Mutating a nanobody against an Erysipelotrichales transcriptional regulator

The target, a transcriptional regulator from Erysipelotrichales, or possibly one domain of it: MVKIYQSFNDIPSIFESKLRIQLLSYLHVAPFTFSKLKKMCNYSDGKIVGQLNVLIKEGYITQKKEIVNNKPQSTYTISEFGNQQFIDYIEFIKKLK

The starting nanobody, numbered sequentially along its chain like the target: QVQLQESGGGLVQAGGSLRLSCAASGSHVGDYPNGWYRQAPGKQRELVAAISLSGVISYANSVKGRFTISRDNAANTVYLQMNSLKPEDTAVYYCNVQAPDPSGLYQHYWGQGTQVTVSS

Computed backbone of the complex, before any changes:
Amino acid sequence: MVKIYQSFNDIPSIFESKLRIQLLSYLHVAPFTFSKLKKMCNYSDGKIVGQLNVLIKEGYITQKKEIVNNKPQSTYTISEFGNQQFIDYIEFIKKLK
Amino acid sequence: QVQLQESGGGLVQAGGSLRLSCAASGSHVGDYPNGWYRQAPGKQRELVAAISLSGVISYANSVKGRFTISRDNAANTVYLQMNSLKPEDTAVYYCNVQAPDPSGLYQHYWGQGTQVTVSS
């Protein structure tokens, strides 16, 4: 079995942010709307949107926009790449104990 | 507007090698996440290899150590080097880019696919 992470230097910079780790931990479980993510995070809306955009541009999550009850709504879903990367990160952290 | 053209598929004996190419137009491969997916008959399309905007790479467990994804920004092309091929690698292989549409929303763009057939 080939391990992706063998040292701390192998950890992608995406995991250097507590907020990005927190967002991935939610989205690893299920898709969520921005409204729900905002309620689960104790950060400003702008900070949450900014980190979601970083995750989108890096390919970790996807965004779907739609109109629901005449209101715009964004739903975020972890990608296959993002899910695998989050699992690899967690497996590395688990090995440290 | 983003267009992807796969090439390099074919028939190969088990243990052999192939190199797939994905030539892009309408976008630069270095600006967006890229990936290779595959689909065998009657199965769901699955991720084989991906490379993020910043160059972070991931592989499906079934291909780790045998396949290598790479990106050539000057040629605007993404590659999949496939070594030690097995009959279970037989599938149509698709390249993918995640890039914004005209409204700024990131979409998946796919090529037409290239057939890889590995005989025993």

All structures and binding effects described here are computed predictions, and none comes from a laboratory measurement.

Problem. The baseline is the best design so far, initially the starting nanobody. How does trial 1, P33D+S54N in CDR1 and CDR2, compare with it?

Solution. Predicted affinity falls sharply. In the baseline, binder P33 lies against target K57, E58 and G59, while binder S54 hydrogen-bonds to E58. The variant has no reliable pose. An aspartate beside E58 may be repelled, although the two mutations cannot be judged separately.

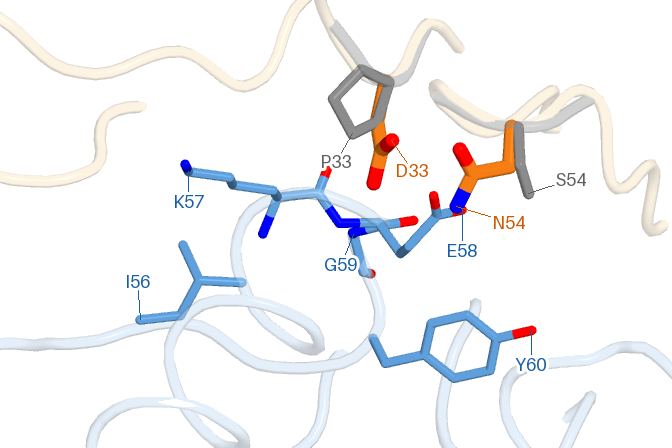
P33D+S54N overlaid on the baseline pose near target K57, E58 and G59, with old side chains gray, new ones orange and target residues blue. Throughout, dashed lines are the polar contacts of just the one model drawn; the description keeps to bonds found in a majority of the models.

Problem. What does S58K+Y106D, in CDR2 and CDR3, do in trial 2?

Solution. The predicted effect is strongly negative, and no dependable complex emerges. Binder S58 originally touches target F81, and binder Y106 rests on target I56 and K57. Both mutations put charges against largely nonpolar surfaces, which is probably costly.

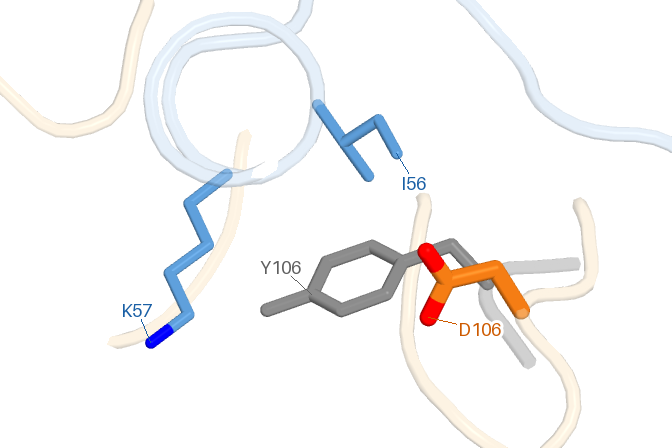
Y106D overlaid on the baseline pose beside target I56 and K57.

Problem. Trial 3 makes L53R+L105V, in CDR2 and CDR3. Where does it rank?

Solution. It ranks higher and becomes the baseline. Binder L53 only lies against target K57 and E58, whereas arginine forms a salt bridge with E58. Binder V105 keeps the contact with target K65 but gives up Q63. The new charge pair is the likelier source of the gain, though it is not tested alone.

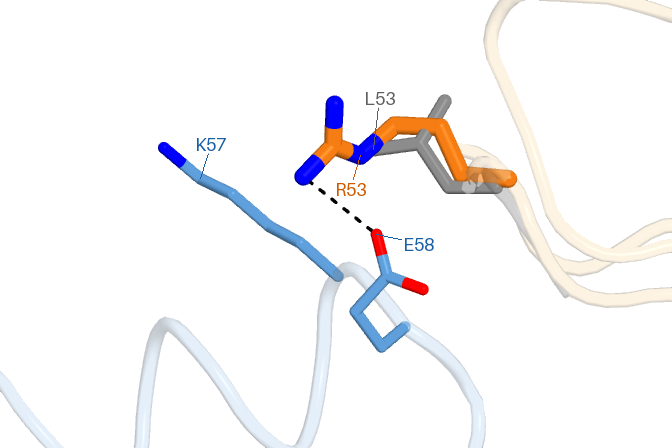
L53R with target K57 and E58.

Problem. How does the CDR2 pair S52H+S54H fare in trial 4?

Solution. It badly underperforms in silico. Both binder serines hydrogen-bond to target E58 in the baseline, and S52 also touches target F81. With histidines, the nanobody cannot be placed with confidence. The rings may be too bulky to reproduce these short-range bonds.

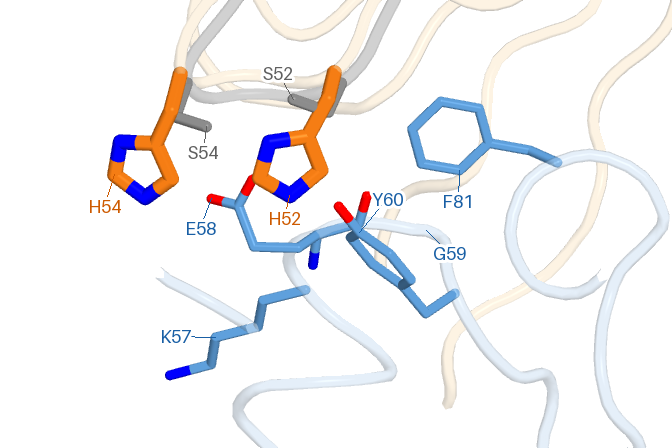
S52H+S54H overlaid on the baseline pose near target E58, Y60 and F81.

Problem. What follows from P33Y+A50I, in CDR1 and CDR2, in trial 5?

Solution. Predicted affinity falls steeply, leaving no trustworthy pose. Binder P33 sits against target K57 to G59, and binder A50 against target F81. Enlarging both at once may overfill the space between those two parts of the target.

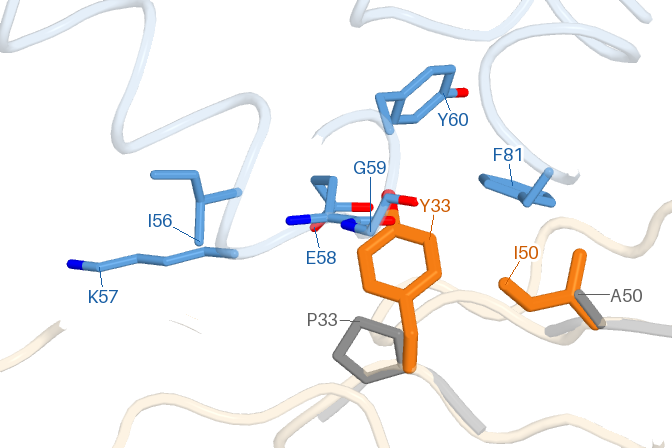
P33Y+A50I overlaid on the baseline pose near target K57, E58, G59 and F81.

Problem. Trial 6 combines S58E+Y106D. What is the predicted effect?

Solution. It is strongly negative. Binder E58 keeps the serine's contact with target F81 and its hydrogen bond to Q85, and adds Q84, but brings a negative charge close to target D88. Binder D106 retains target I56 and loses K57. Elsewhere, binder R53 comes near the like-charged target K57, and binder I57 loses a backbone hydrogen bond to target Q85. Repulsion and lost packing plausibly both contribute.

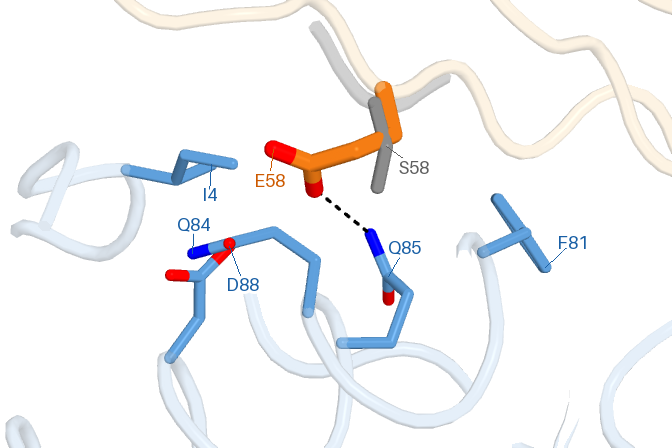
S58E with target F81, Q84, Q85 and D88.

Problem. In trial 7, CDR2 receives S52T+Y59W. How does it compare?

Solution. The variant ranks far lower, and its placement is uncertain. Binder S52 lies against target E58 and F81, where even threonine's extra methyl group might be awkward. Binder Y59 has no consistent target contact to lose, but tryptophan could act indirectly.

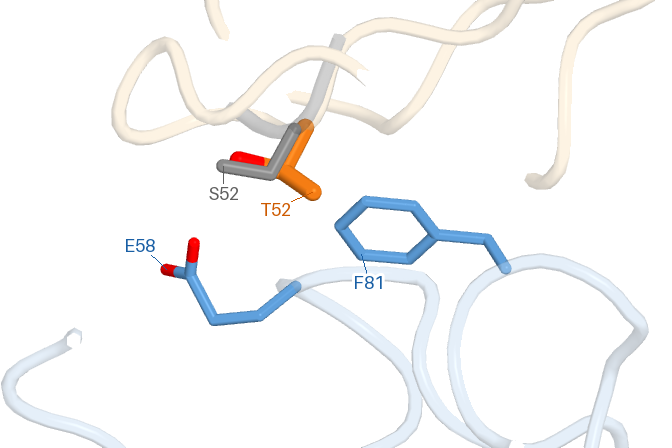
S52T with target E58 and F81.

Problem. What happens with Y59H+Y106F in trial 8?

Solution. Predicted affinity falls a long way. Binder F106 touches target I56 and K57 just as tyrosine does, and neither residue at binder position 59 engages the target consistently. The contacts do not explain this result.

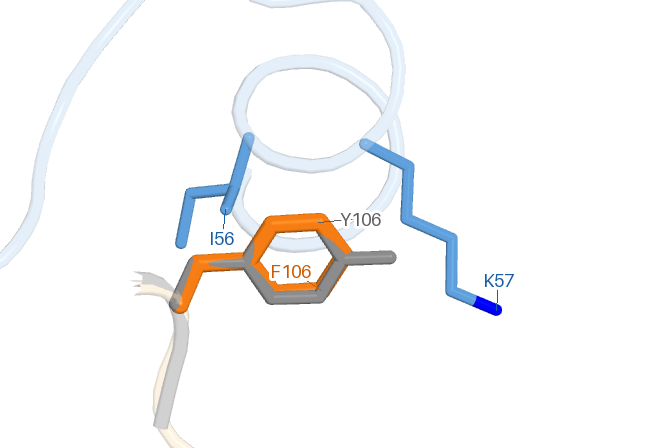
Y106F with target I56 and K57.

Problem. Where does trial 9, S52L+Y106E, stand?

Solution. It ranks far below the baseline and yields no credible pose. Leucine lacks the hydroxyl that binder S52 offers target E58, and glutamate removes the binder ring that covers target I56 and K57. Either change could be responsible.

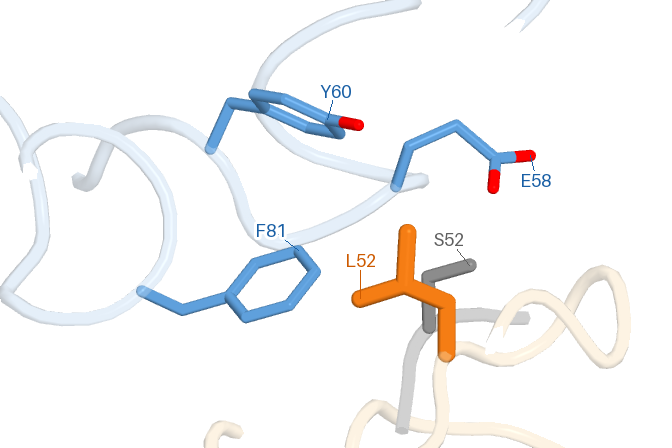
S52L with target E58, Y60 and F81.

Problem. Trial 10 introduces P33L+Q98F, in CDR1 and CDR3. How does it perform?

Solution. It outperforms the baseline in silico and replaces it. Binder Q98 only grazes target G59 and T62, while phenylalanine packs against both and reaches I56. Binder L33 keeps target G59 and trades K57 and E58 for F81. Binder R53 gains contact with target K57, and binder S54 loses its backbone hydrogen bond to target E58. Fuller nonpolar coverage around G59, which has no side chain, probably explains the pair's gain.

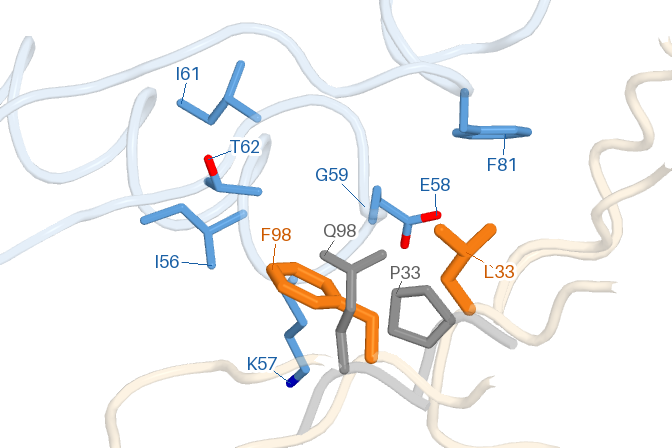
P33L+Q98F with target I56, G59, T62 and F81.

Problem. What is the effect of S52H+V56R, both in CDR2, in trial 11?

Solution. The predicted effect is heavily negative, with no reliable complex. In this baseline, binder S52 touches target F81, and binder V56 nestles against target P12 and F81. A ring and a long, charged side chain seem poorly suited to this nonpolar patch.

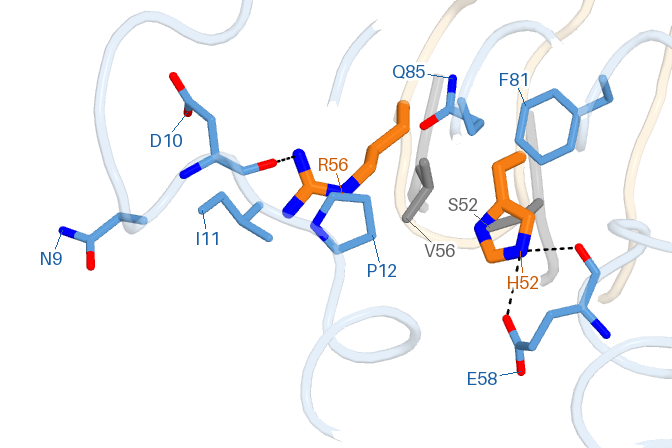
S52H+V56R with target P12, E58, F81 and Q85.

Problem. Trial 12 tries S52A+Y106V. What happens to predicted affinity?

Solution. It falls greatly, and the pose becomes uncertain. Alanine is unlikely to crowd target F81 as a replacement for binder S52, so bulk cannot account for every loss involving this position. The missing hydroxyl may matter, or valine may cover target I56 and K57 less well than binder Y106.

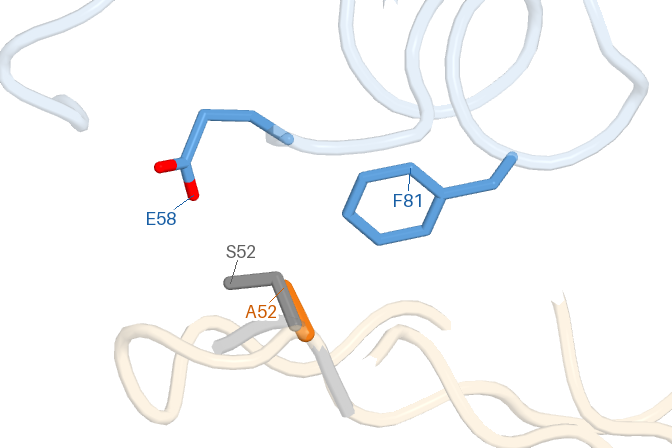
S52A with target E58 and F81.

Problem. How does S58A+V105L, in CDR2 and CDR3, fare in trial 13?

Solution. Predicted affinity rises, and both mutations enter the baseline. Binder S58 touches target F81, whereas alanine fits against F81, Q84 and Q85. Restoring the original binder L105 recovers target Q63 alongside K65. In the binder framework, N61 gains a hydrogen bond to target Q84, while L47 loses contact with target F81. A snugger fit against the helix and the leucine's longer reach may both help.

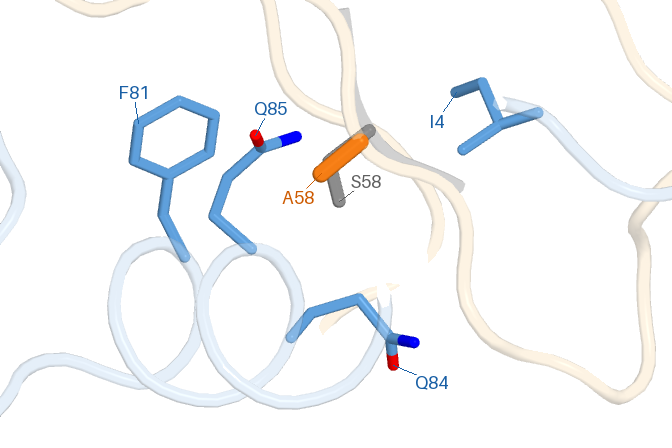
S58A with target F81, Q84 and Q85.

Problem. What does trial 14, S52P+F98L, produce?

Solution. It underperforms in silico by a wide margin. Binder P52 still touches target F81, but L98 only brushes target I56 to G59, where phenylalanine packs against I56, G59 and T62. Binder S54 loses its hydrogen bond to target E58. Binder V56 gains a backbone bond to target Q85 but stops packing against F81 and Q85. These shifts suggest that proline disturbs CDR2.

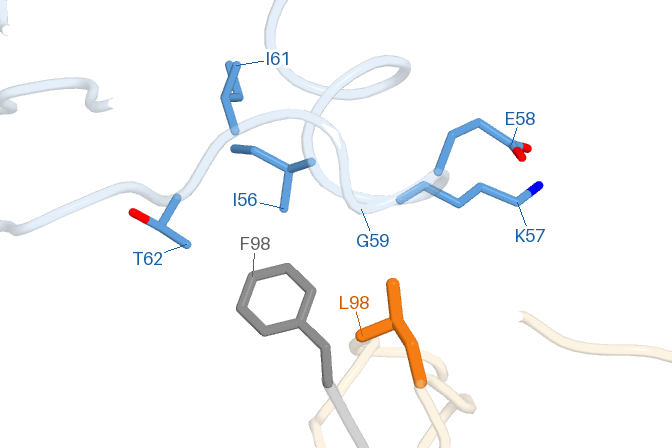
F98L with target I56, G59 and T62.

Problem. Trial 15 places S52W+I57F in CDR2. How does it rank?

Solution. It ranks much lower, without a dependable pose. Tryptophan probably cannot fit where binder S52 meets target F81. Binder I57 bonds to target Q85 through its backbone, so phenylalanine could keep that bond in principle, provided the backbone stays in place.

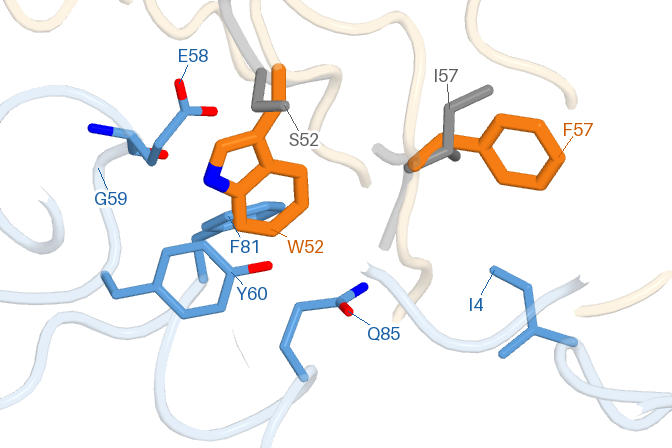
S52W+I57F overlaid on the baseline pose near target E58, F81 and Q85.

Problem. What is the predicted effect of Y59S+F98L in trial 16?

Solution. It is roughly neutral, and the baseline stays. Binder position 59 only skims target Q84 as either tyrosine or serine. Binder L98 keeps target G59 and T62 while losing I56. Leucine therefore seems adequate here, which points to S52P as the main problem in trial 14, unless Y59S is compensating.

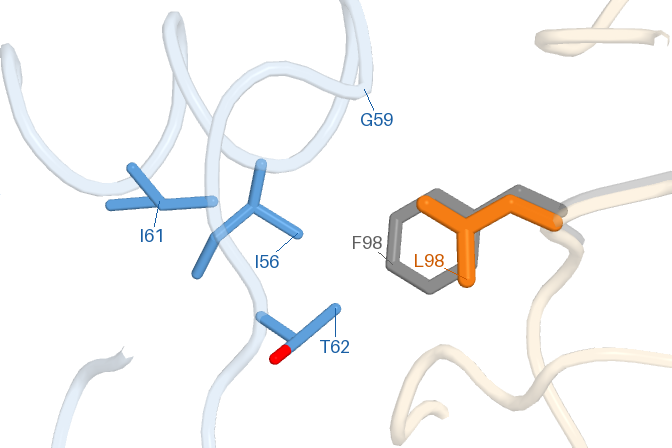
F98L with target I56, G59 and T62.

Problem. How does L33M+S52T compare in trial 17?

Solution. Predicted affinity falls markedly. Binder M33 retains target G59 and F81, binder T52 keeps F81 and adds a hydrogen bond to target E58, and binder L47 regains F81. However, binder V56 loses target F81 and Q85, and binder I57 loses its backbone bond to Q85. Threonine may be displacing the neighboring stretch of CDR2, at a cost the added bond does not repay.

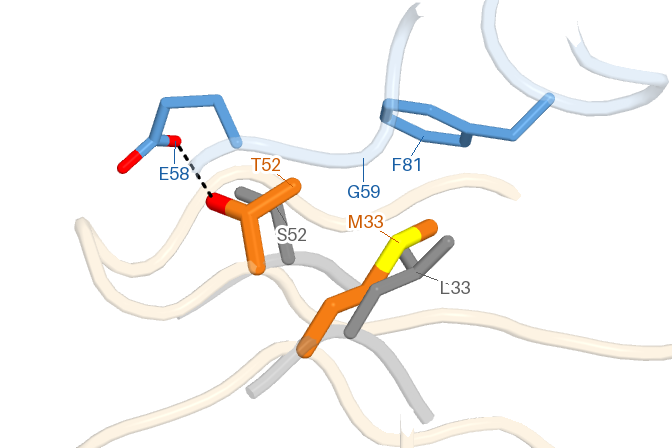
L33M+S52T with target E58, G59 and F81.

Problem. Trial 18 makes R53Y+Y106G. How does it perform?

Solution. It underperforms severely in silico and cannot be placed reliably. Tyrosine cannot reproduce the salt bridge from binder R53 to target E58, and glycine removes the whole side chain with which binder Y106 covers target I56 and K57. The pair likely loosens two holds on the same helix.

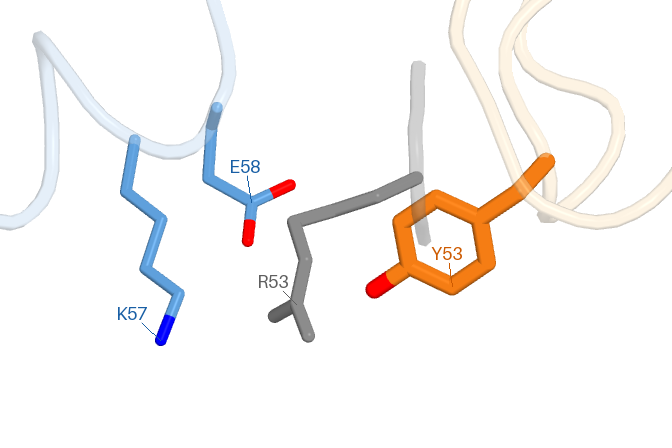
R53Y with target K57 and E58.

Problem. What results from R53L+F98R in trial 19?

Solution. The predicted effect is large and negative. Binder L53 still lies against target K57 and E58 but has no salt bridge. Binder R98 makes only glancing contact with target G59, I61, T62 and S79, in place of phenylalanine's packing on I56, G59 and T62. Both losses probably outweigh removing the like-charge pairing of binder R53 with target K57.

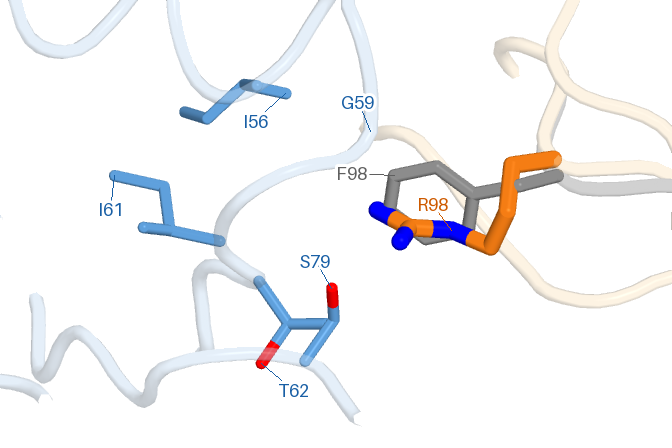
F98R with target G59, I61, T62 and S79.

The best design overall comes from trial 13 and carries P33L+L53R+S58A+Q98F, with position 105 back to leucine. It ranks far higher than the starting nanobody, and its interface is predicted with confidence.

Its sequence is: QVQLQESGGGLVQAGGSLRLSCAASGSHVGDYLNGWYRQAPGKQRELVAAISRSGVIAYANSVKGRFTISRDNAANTVYLQMNSLKPEDTAVYYCNVFAPDPSGLYQHYWGQGTQVTVSS

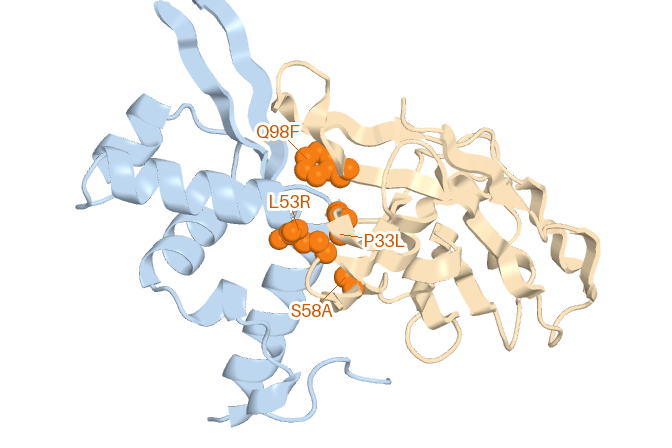
The whole final complex, with the target pale blue, the binder pale orange and the side chains that differ from the start as orange spheres.

The predictions favor a binder that surrounds target F81 with small or nonpolar side chains, here L33, A50, S52, V56 and A58. This arrangement lets binder I57 bond through its backbone to target Q85, while framework residues L47, N61 and K64 engage target E80, Q84 and D88, respectively.

At target E58, they favor a positive partner and a small hydrogen-bonding one, supplied by binder R53 and S54. Around target G59 and T62, they favor a hydrophobic residue at binder position 98, with phenylalanine and leucine appearing comparable. Binder Y106 covers target I56 and K57, and binder L105 reaches target Q63 and K65.

The predictions argue against charges at binder positions 33, 56, 58, 98 and 106, especially acids near target E58 or D88. They also favor leaving binder S52 and Y106 alone, since every variant that changes either ranks far lower. Because all the mutations come in pairs, these preferences for individual positions remain inferences.